The target is adenylate kinase from Burkholderia pseudomallei.

Target sequence: MRLILLGAPGAGKGTQANFIKEKFGIPQISTGDMLRAAVKAGTPLGVEAKTYMDEGKLVPDSLIIGLVKERLKEADCANGYLFDGFPRTIAQADAMKEAGVAIDYVLEIDVPFSEIIERMSGRRTHPASGRTYHVKFNPPKVEGKDDVTGEPLVQRDDDKEETVKKRLDVYEAQTKPLITYYGDWARRGAENGLKAPAYRKISGLGAVEEIRARVFDALK

Starting binder sequence: ETEEARFVRVRSPELRDLRRKFGLTNAELALALYDFMDEYEGSFSDEYAEEALNAFAAFLASQ

A model of the two together, with the target as the first chain:
């Protein structure tokens, strides 16, 4: 199972990614973990990546794709792998295709923007622990207080409704074109000697278990 | 230049302050930033950079 997850901020991708990893026995591909492993191993790409990081710079996309290729050869990827948050752009998607990175499914979790606004604007966070609550859907035991420490909860500035609307505009400009990219590829078929991924779209509305059932049904 | 690359470049002084506060090398800070970016659903634009910095500081404290 080789999978890309797509969806707007607040669509519930993280929860479903955990279910997918557990069911199929596949790792989620993490940029930080790849960089740590490559630096520790002292591979040519790891040495080059470390040079950028030692200078306080981000690692170029071309180098990240090379590290992805090395990561996917590891034993824990024998049954496949899951990407969430990568690719983020058409250029990165093209680079993955040219590098021969095989994908079986692209799975979109689709949630109406009005629902995302409600989910995110009602979120409350305990800063020290990162624990999260929702004023309607997962309220703390005591209003405005963390259940574990009793310390105050905050609304992150980027969870405010105006900010969430801007984040959804960014999603439409940057990530939603990937829906078209992979949908069109699925229709065209194999390219560059690489089989086209199947494109799957499911609703992210409803209970977590109902969404999980849709995900597993879509990935058959 | 991506918003993330611009954020790192423009906010370099604040990121160095966080690095020193948590006793990190430049490489360790960069790795932590990649871990944070994988989870963080907020904006790295100039308008929201202060919120992103605060969220990253909280992320570092939770490690």
């Amino acid at each position: 199972m080789r999978l890309i997850l797509l969806g707007a901020p607040g669509a519930g991708k993280g929860t479903q990614a955990n279910f997918i990893k557990e069911k199929f026995g596949i790792p989620q591909i993490s940029t930080g973990d790849m960089l740590r492993a490559a630096v520790k191993a002292g591979t040519p790409l790891g040495v080059e990546a470390k040079t950028y990081m030692d200078e306080g710079k981000l690692v170029p996309d071309s180098l990240i794709i090379g590290l992805v290729k090395e990561r996917l050869k590891e034993a824990d990827c024998a049954n496949g792998y899951l990407f969430d948050g990568f690719p983020r752009t058409i250029a990165q998607a093209d680079a993955m295709k040219e590098a021969g990175v095989a994908i079986d499914y692209v799975l979109e979790i689709d949630v109406p923007f009005s629902e995302i606004i409600e989910r995110m604007s009602g979120r409350r966070t305990h800063p020290a622990s990162g624990r999260t609550y929702h004023v309607k859907f997962n309220p703390p035991k005591v209003e405005g207080k963390d259940d574990v420490t009793g310390e105050p909860l905050v609304q992150r500035d980027d969870d405010k409704e105006e900010t969430v609307k801007k984040r959804l505009d960014v999603y439409e400009a940057q990530t939603k074109p990937l829906i078209t990219y992979y949908g069109d590829w699925a229709r065209r078929g194999a390219e560059n000697g690489l089989k086209a991924p199947a494109y799957r779209k499911i609703s992210g509305l409803g209970a977590v278990e109902e969404i999980r059932a849709r995900v597993f049904d879509a990935l058959k | 230049e991506t918003e993330e690359a611009r954020f790192v470049r423009v906010r370099s002084p604040e990121l160095r302050d966080l690095r020193r506060k948590f006793g990190l090398t430049n490489a360790e800070l960069a790795l932590a930033l990649y871990d944070f970016m994988d989870e963080y659903e907020g904006s790295f634009s100039d308008e929201y950079a202060e919120e992103a910095l605060n969220a990253f500081a909280a992320f570092l404290a939770s490690q």

All structures and binding outcomes here are computed rather than measured.

## Trial 1: E4I, Y34V, S62M

In predicted binding, the E4I/Y34V/S62M variant falls far short of the parent (the best design so far, here the starting one) and is dropped. In binder helix 2, Y34 rests against target T31, L35, L58 and V59 and hydrogen bonds to the V59 backbone, whereas valine reaches only T31 and L35. In helix 1, E4I trades a salt bridge with target R88 for contact with L58. Position 62 stays off the interface. Either loss could explain the decline.

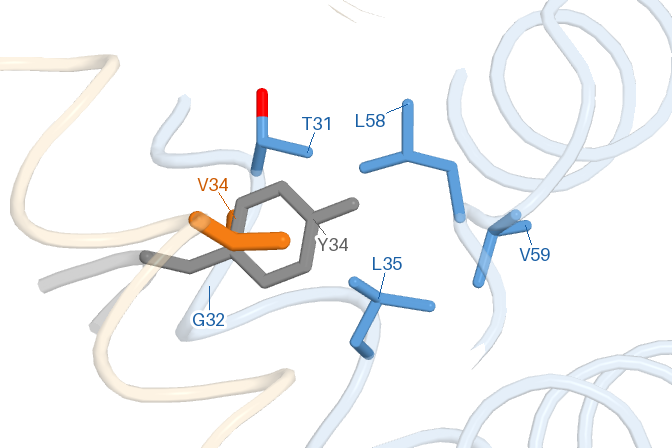
Y34V, with the old side chain in gray, the new one in orange, and target T31, L35, L58 and V59 in blue. Each close-up shows one of several predicted models, with close polar atoms joined by dashes; the text counts only contacts that most of the models share.

## Trial 2: A27S

When A27S is introduced into the parent, predicted binding holds steady. The helix 2 alanine only grazes target M53 and D54, and serine adds a hydrogen bond to D54. That bond may merely repay the cost of taking the hydroxyl out of water. The parent stays.

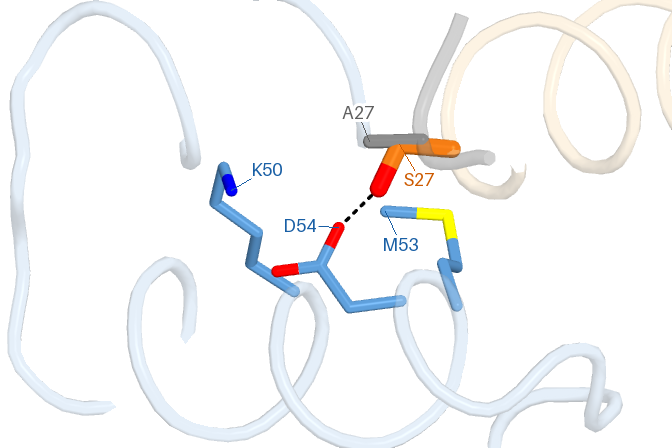
A27S beside target K50, M53 and D54.

## Trial 3: N26P, M37I, S43D

Together, N26P, M37I and S43D are predicted to destabilize the complex and are not kept. Proline at the start of helix 2 still touches target D54 but cannot donate asparagine's hydrogen bond to its backbone. Binder I37 gains packing and a backbone hydrogen bond with target R88, while loop residue D43 brings a charge against the target's nonpolar V170. The lost bond or the poorly matched charge may outweigh the gains.

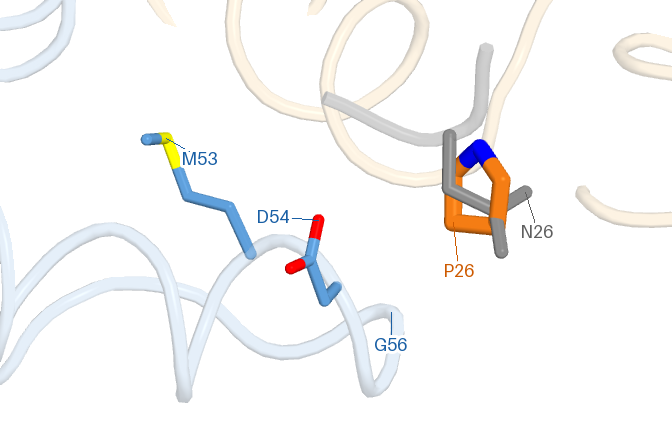
N26P near target M53, D54 and G56.

## Trial 4: V8F

The V8F variant slightly outperforms the parent in predicted binding and replaces it. Valine in helix 1 touches only target L58, but phenylalanine spreads across G56, K57 and L58. Binder A27 also settles against target M53. Broader coverage of the target loop probably accounts for the small gain.

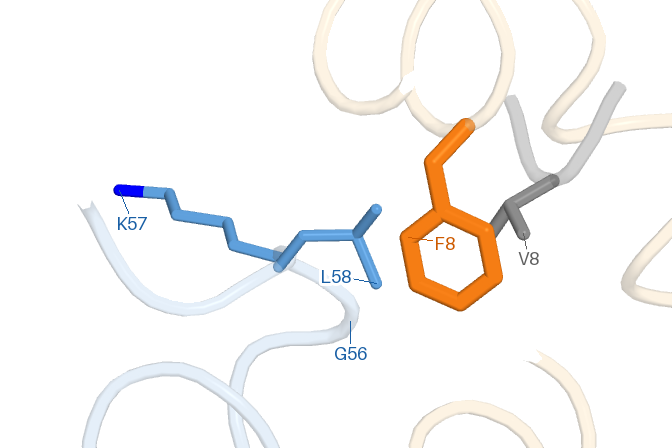
V8F against target G56, K57 and L58.

## Trial 5: T2K, L31W, E41D

When T2K, L31W and E41D enter the parent, predicted binding declines sharply, and the variant is discarded. It cannot be placed reliably on the target, so its contacts are unknown. In the parent, helix 2 residue L31 fits among target L35, R36 and M53, where tryptophan may be too bulky. The other substitutions could contribute, since binder E41 pairs with target K13 and binder T2 lies near target D61.

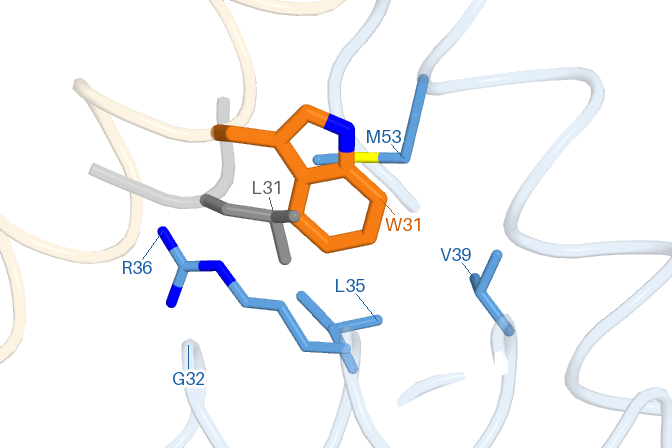
L31W with target L35, R36, V39 and M53.

## Trial 6: M37Q, F44Q, Y48Q

The combination of M37Q, F44Q and Y48Q destabilizes the modelled complex and is set aside. Binder loop residue F44 lies against target R88, a contact glutamine loses. In helix 3, Y48Q keeps target K166 but gives up V170, while position 37 retains its backbone hydrogen bond to R88. Binder L33 and Y34 also lose some packing. Replacing aromatic rings with flexible polar side chains plausibly loosens the fit.

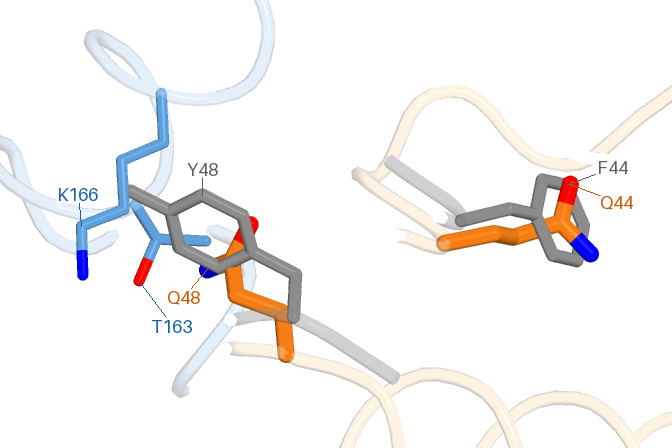
Y48Q and F44Q, with the old binder laid onto the new pose and target T163 and K166 drawn.

## Trial 7: E28Q

Predicted binding of the E28Q variant parallels that of the parent, which is retained. Neither side chain at this helix 2 position makes lasting contact with the target, so its charge seems to matter little. Elsewhere, binder E41 gains a salt bridge to target R167 as hydrogen bonds to target S30 and R88 disappear.

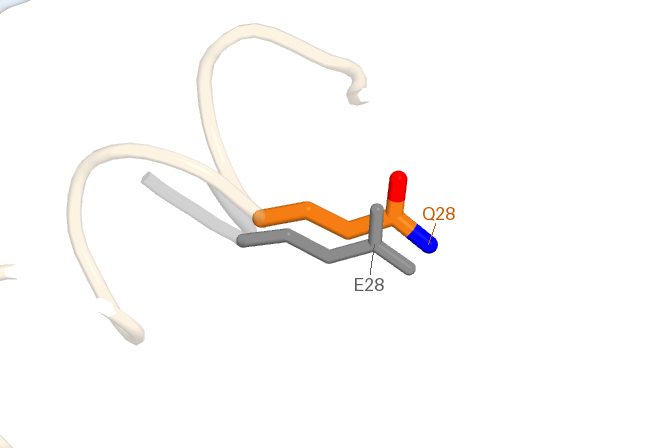
E28Q, with no target residue close enough to draw.

## Trial 8: T2H, E41F, F44Q

With T2H, E41F and F44Q introduced, predicted binding drops steeply, so the parent stands. Each new loop residue finds partners on the target: H2 hydrogen bonds to D61, F41 meets P9, V170, Y171 and T175, and Q44 meets V170, A173 and Q174. However, the salt bridge from binder E41 to target K13 is gone, as is the contact of F44 with R88, and binder F8 slips off target G56 and K57. The new contacts apparently cannot replace those they displace.

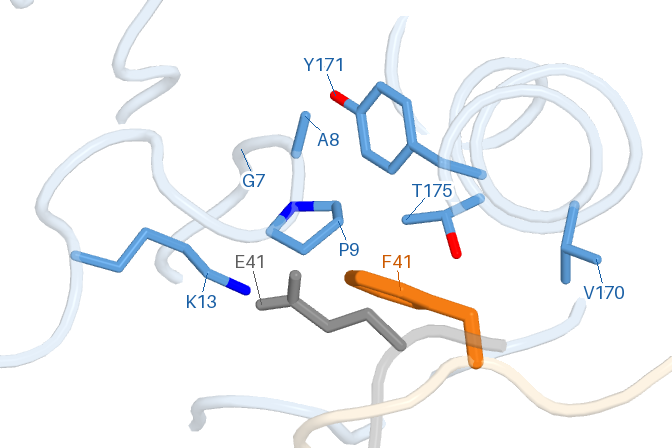
E41F among target P9, K13, V170, Y171 and T175.

## Trial 9: A27S, E41Y, S43D, Y48N

A27S, E41Y, S43D and Y48N leave the predicted stability of the complex about unchanged and are not adopted. Binder Y41 hydrogen bonds to target K13 and the G85 backbone, and binder S27 to target D54. Meanwhile, the shorter N48 loses target K166 and V170, and D43 stays against V170. The added polar contacts may offset the lost packing and the lost K13 salt bridge.

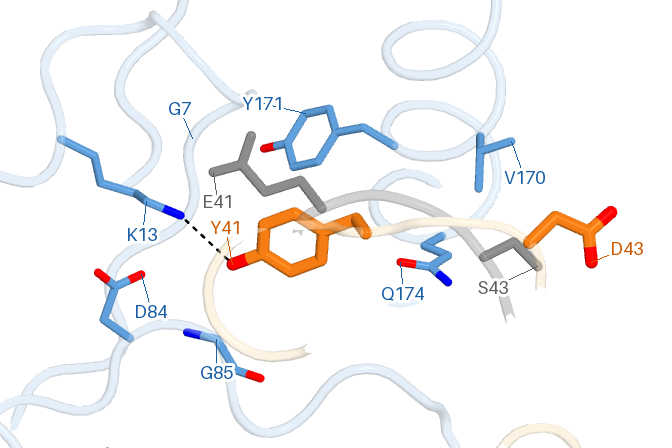
E41Y and S43D with target K13, G85, V170, Y171 and Q174.

## Trial 10: N26P, E41Y, A58E

The N26P/E41Y/A58E variant outperforms the parent in predicted binding, and all three substitutions carry forward. Binder Y41 exchanges the salt bridge with target K13 for a largely nonpolar site formed by P9, M120, R167, L168 and Y171, which suits an aromatic ring. Binder Y40 and E51 also engage R167, through packing and a salt bridge respectively.

These gains seem to outweigh P26 losing the hydrogen bond to target D54, and E58 in helix 3 approaching the like charges of target D157 and D158. No substitution earns sole credit, as N26P and E41Y each appear in an earlier combination that brings no gain.

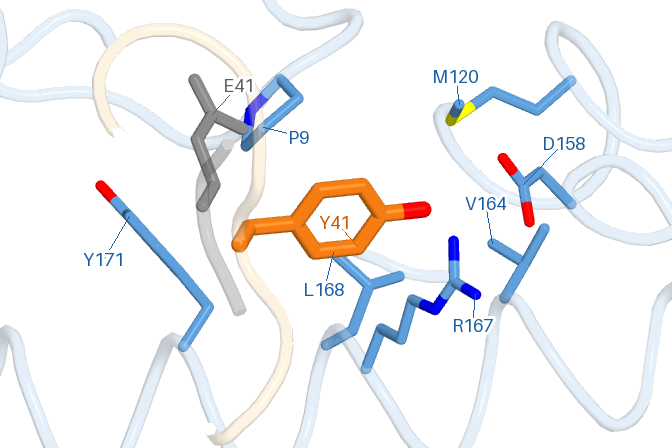
E41Y among target P9, M120, R167, L168 and Y171.

## Trial 11: A5E, F8Y, A27S, Y41E

When the parent takes A5E, F8Y, A27S and Y41E, predicted binding stays level, and none is kept. Binder Y8 covers target G56, K57 and L58 as phenylalanine does, while E5 only skims that loop. Binder E41 gives up most of the tyrosine's packing but recovers the salt bridge to target K13. This, with hydrogen bonds from S27 to target D54, may compensate.

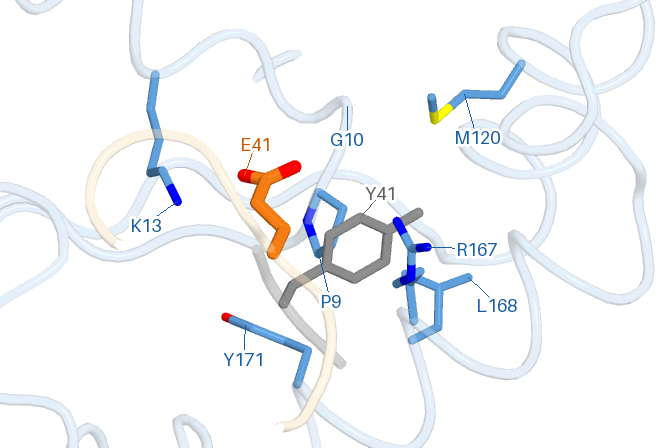
Y41E with target P9, K13, M120, R167 and Y171.

## Trial 12: E28Q, L53F, F59W

The computed outcome of E28Q, L53F and F59W is a complex of much the same stability, and the parent remains. Position 28 in helix 2 and positions 53 and 59 in helix 3 have no persistent target partner before or after, so the larger rings presumably bury no additional target surface.

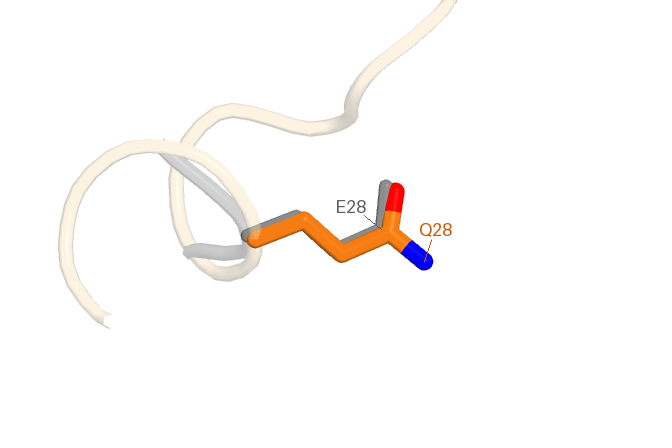
E28Q, with no target residue within drawing range.

## Trial 13: A5Q, L33F, Y48N, F59W

The A5Q/L33F/Y48N/F59W variant surpasses the parent in predicted binding and becomes the new parent. In helix 1, Q5 lies against target L58, which alanine hardly reaches. From helix 2, F33 presents a larger nonpolar face to the same leucine. Binder N48 only brushes target K166, and W59 stays off the interface. Closer enclosure of L58 is a plausible explanation, though no substitution is tested alone.

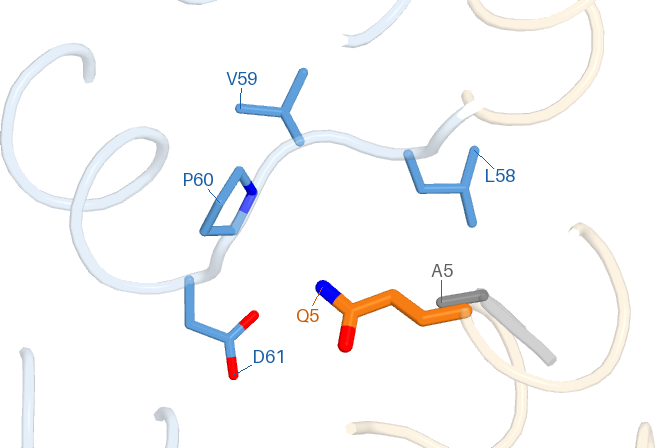
A5Q beside target L58, V59, P60 and D61.

## Trial 14: Y34A

When Y34A is introduced, predicted binding declines greatly, and the parent keeps its tyrosine. Alanine scarcely reaches target T31, G32 and L35, and it loses both the packing with L58 and V59 and the hydrogen bond to the V59 backbone. This lone substitution marks binder Y34 as an anchor, probably because its ring fills a nonpolar space while its hydroxyl satisfies a backbone group.

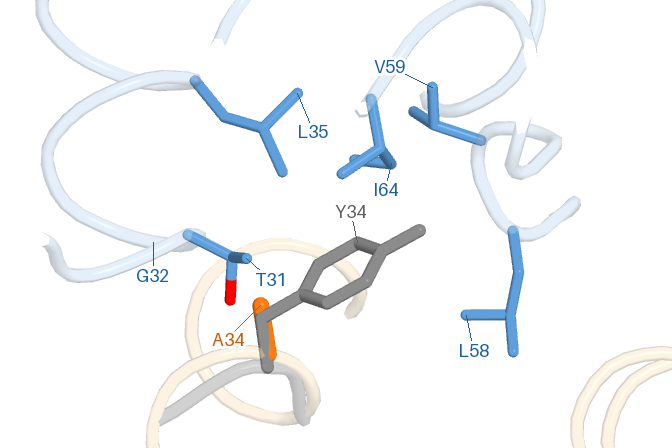
Y34A among target T31, L35, L58, V59 and I64.

## Trial 15: F8V, R11I, Y41E, E51D

F8V, R11I, Y41E and E51D together destabilize the predicted complex and are rejected. Binder V8 loses target G56 and K57, and E41 loses target Y171. In helix 3, the shorter D51 forms neither of glutamate's salt bridges to target K166 and R167. Position 11 remains out of contact. Several modest losses probably add up.

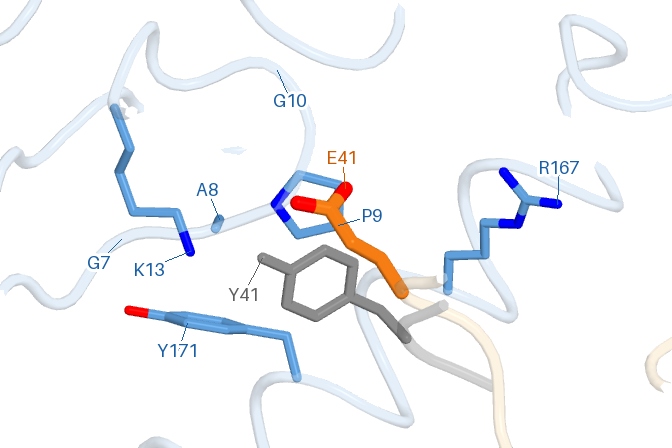
Y41E near target P9, K13, R167 and Y171.

## Trial 16: K21R, T25S, A32R, E50Q

The K21R/T25S/A32R/E50Q variant matches the parent in predicted binding and does not replace it. Binder positions 21, 25 and 50 lie outside the interface. In helix 2, R32 is only marginally in touch with target R36, as alanine is, which may be why the like charge has no evident cost.

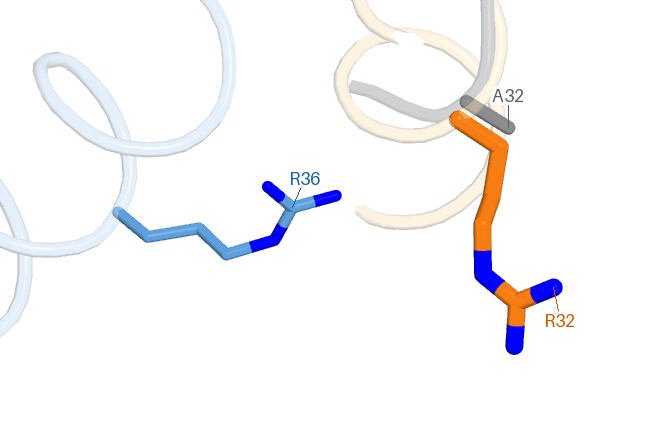
A32R beside target R36.

## Trial 17: Q5E, F8Y, S43D

On adding Q5E, F8Y and S43D, predicted binding holds steady, and the parent is kept. Binder Y8 preserves the contacts with target G56, K57 and L58, while E5 eases away from L58 and D43 from target V170. Target R88 switches its salt bridge from binder E4 to D38, possibly an even exchange.

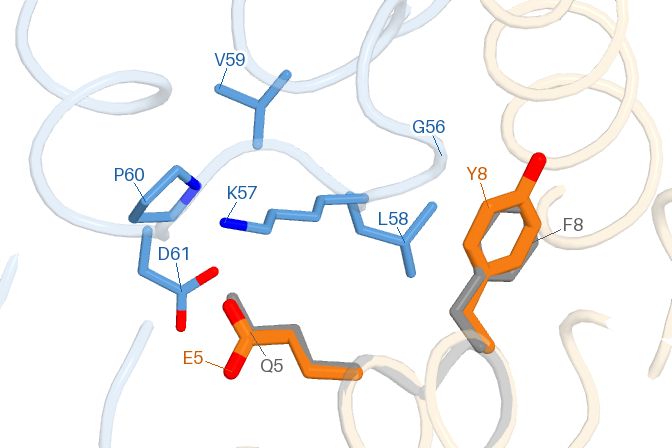
F8Y and Q5E along target residues G56 to D61.

## Trial 18: Y41E

Y41E alone leaves the complex about as stable in the prediction and is not carried forward. Glutamate keeps contact with target P9 but loses Y171. Binder E3 gains a hydrogen bond to target Q174, while E51 loses its salt bridge to target K166. The ring at position 41 thus appears dispensable in this parent, despite arriving in a favorable combination.

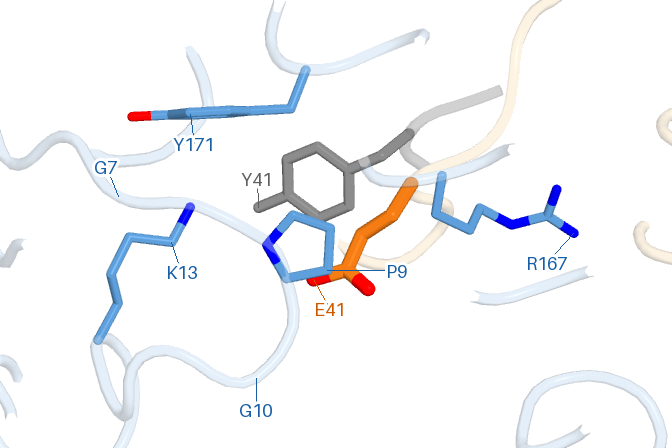
Y41E with target P9, G10, K13, R167 and Y171.

## Trial 19: F8V, P26R, A32K, E51D

The F8V/P26R/A32K/E51D variant parallels the parent in predicted binding, so the parent stays. Binder V8 again touches only target L58, but R26 reaches target G56 as well as D54, and D51 retains a salt bridge to target K166. Binder K32 merely grazes target R36. These contacts, along with the retained Y41, may explain why F8V and E51D are tolerated better than in trial 15.

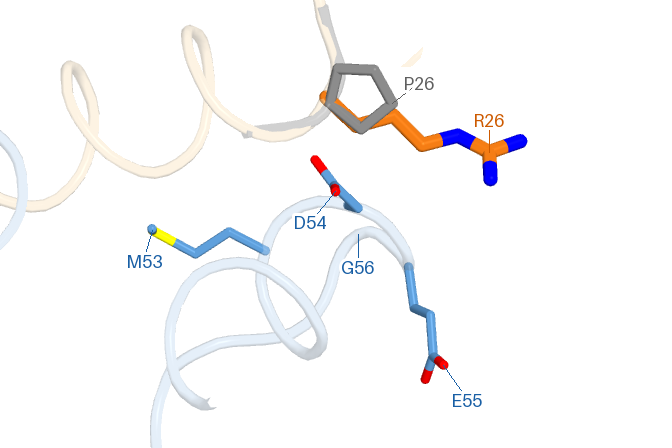
P26R beside target M53, D54, E55 and G56.

## The final design

The best design comes from trial 13 and carries A5Q, V8F, N26P, L33F, E41Y, Y48N, A58E and F59W. Its predicted binding is far better than that of the starting design, and its interface is modelled with confidence.

Final binder sequence: ETEEQRFFRVRSPELRDLRRKFGLTPAELALAFYDFMDEYYGSFSDENAEEALNAFAEWLASQ

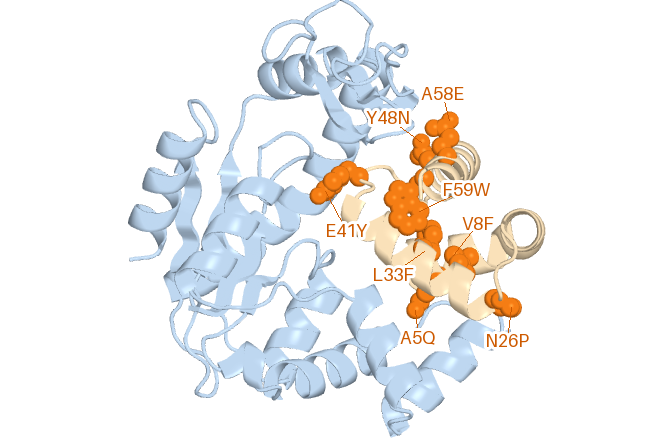
The whole final complex, with the target in pale blue, the binder in pale orange, and side chains that differ from the start as orange spheres.

## What this target wants

The predictions most clearly favor tyrosine at binder position 34, set among target T31, L35, L58 and V59 and hydrogen bonded to the V59 backbone. They also favor covering the target loop around L58, with an aromatic ring at position 8 and, less certainly, Q5 and F33. Binder A27, A30 and L31 supply compact nonpolar contacts with target M53.

Acidic side chains meet the target's basic ones in the modelled complex: binder E4 pairs with R88, D35 with R36, and E51 with K166 and R167, although individual bridges can shift without evident cost. Position 41, beside target P9, accepts tyrosine or glutamate, and substitutions confined to positions outside the interface change little.

The predictions argue most strongly against shrinking Y34. On the weaker evidence of combined substitutions, they also disfavor a bulky tryptophan at position 31, glutamine in place of F44, and giving up the contacts of positions 8, 41 and 51 all at once.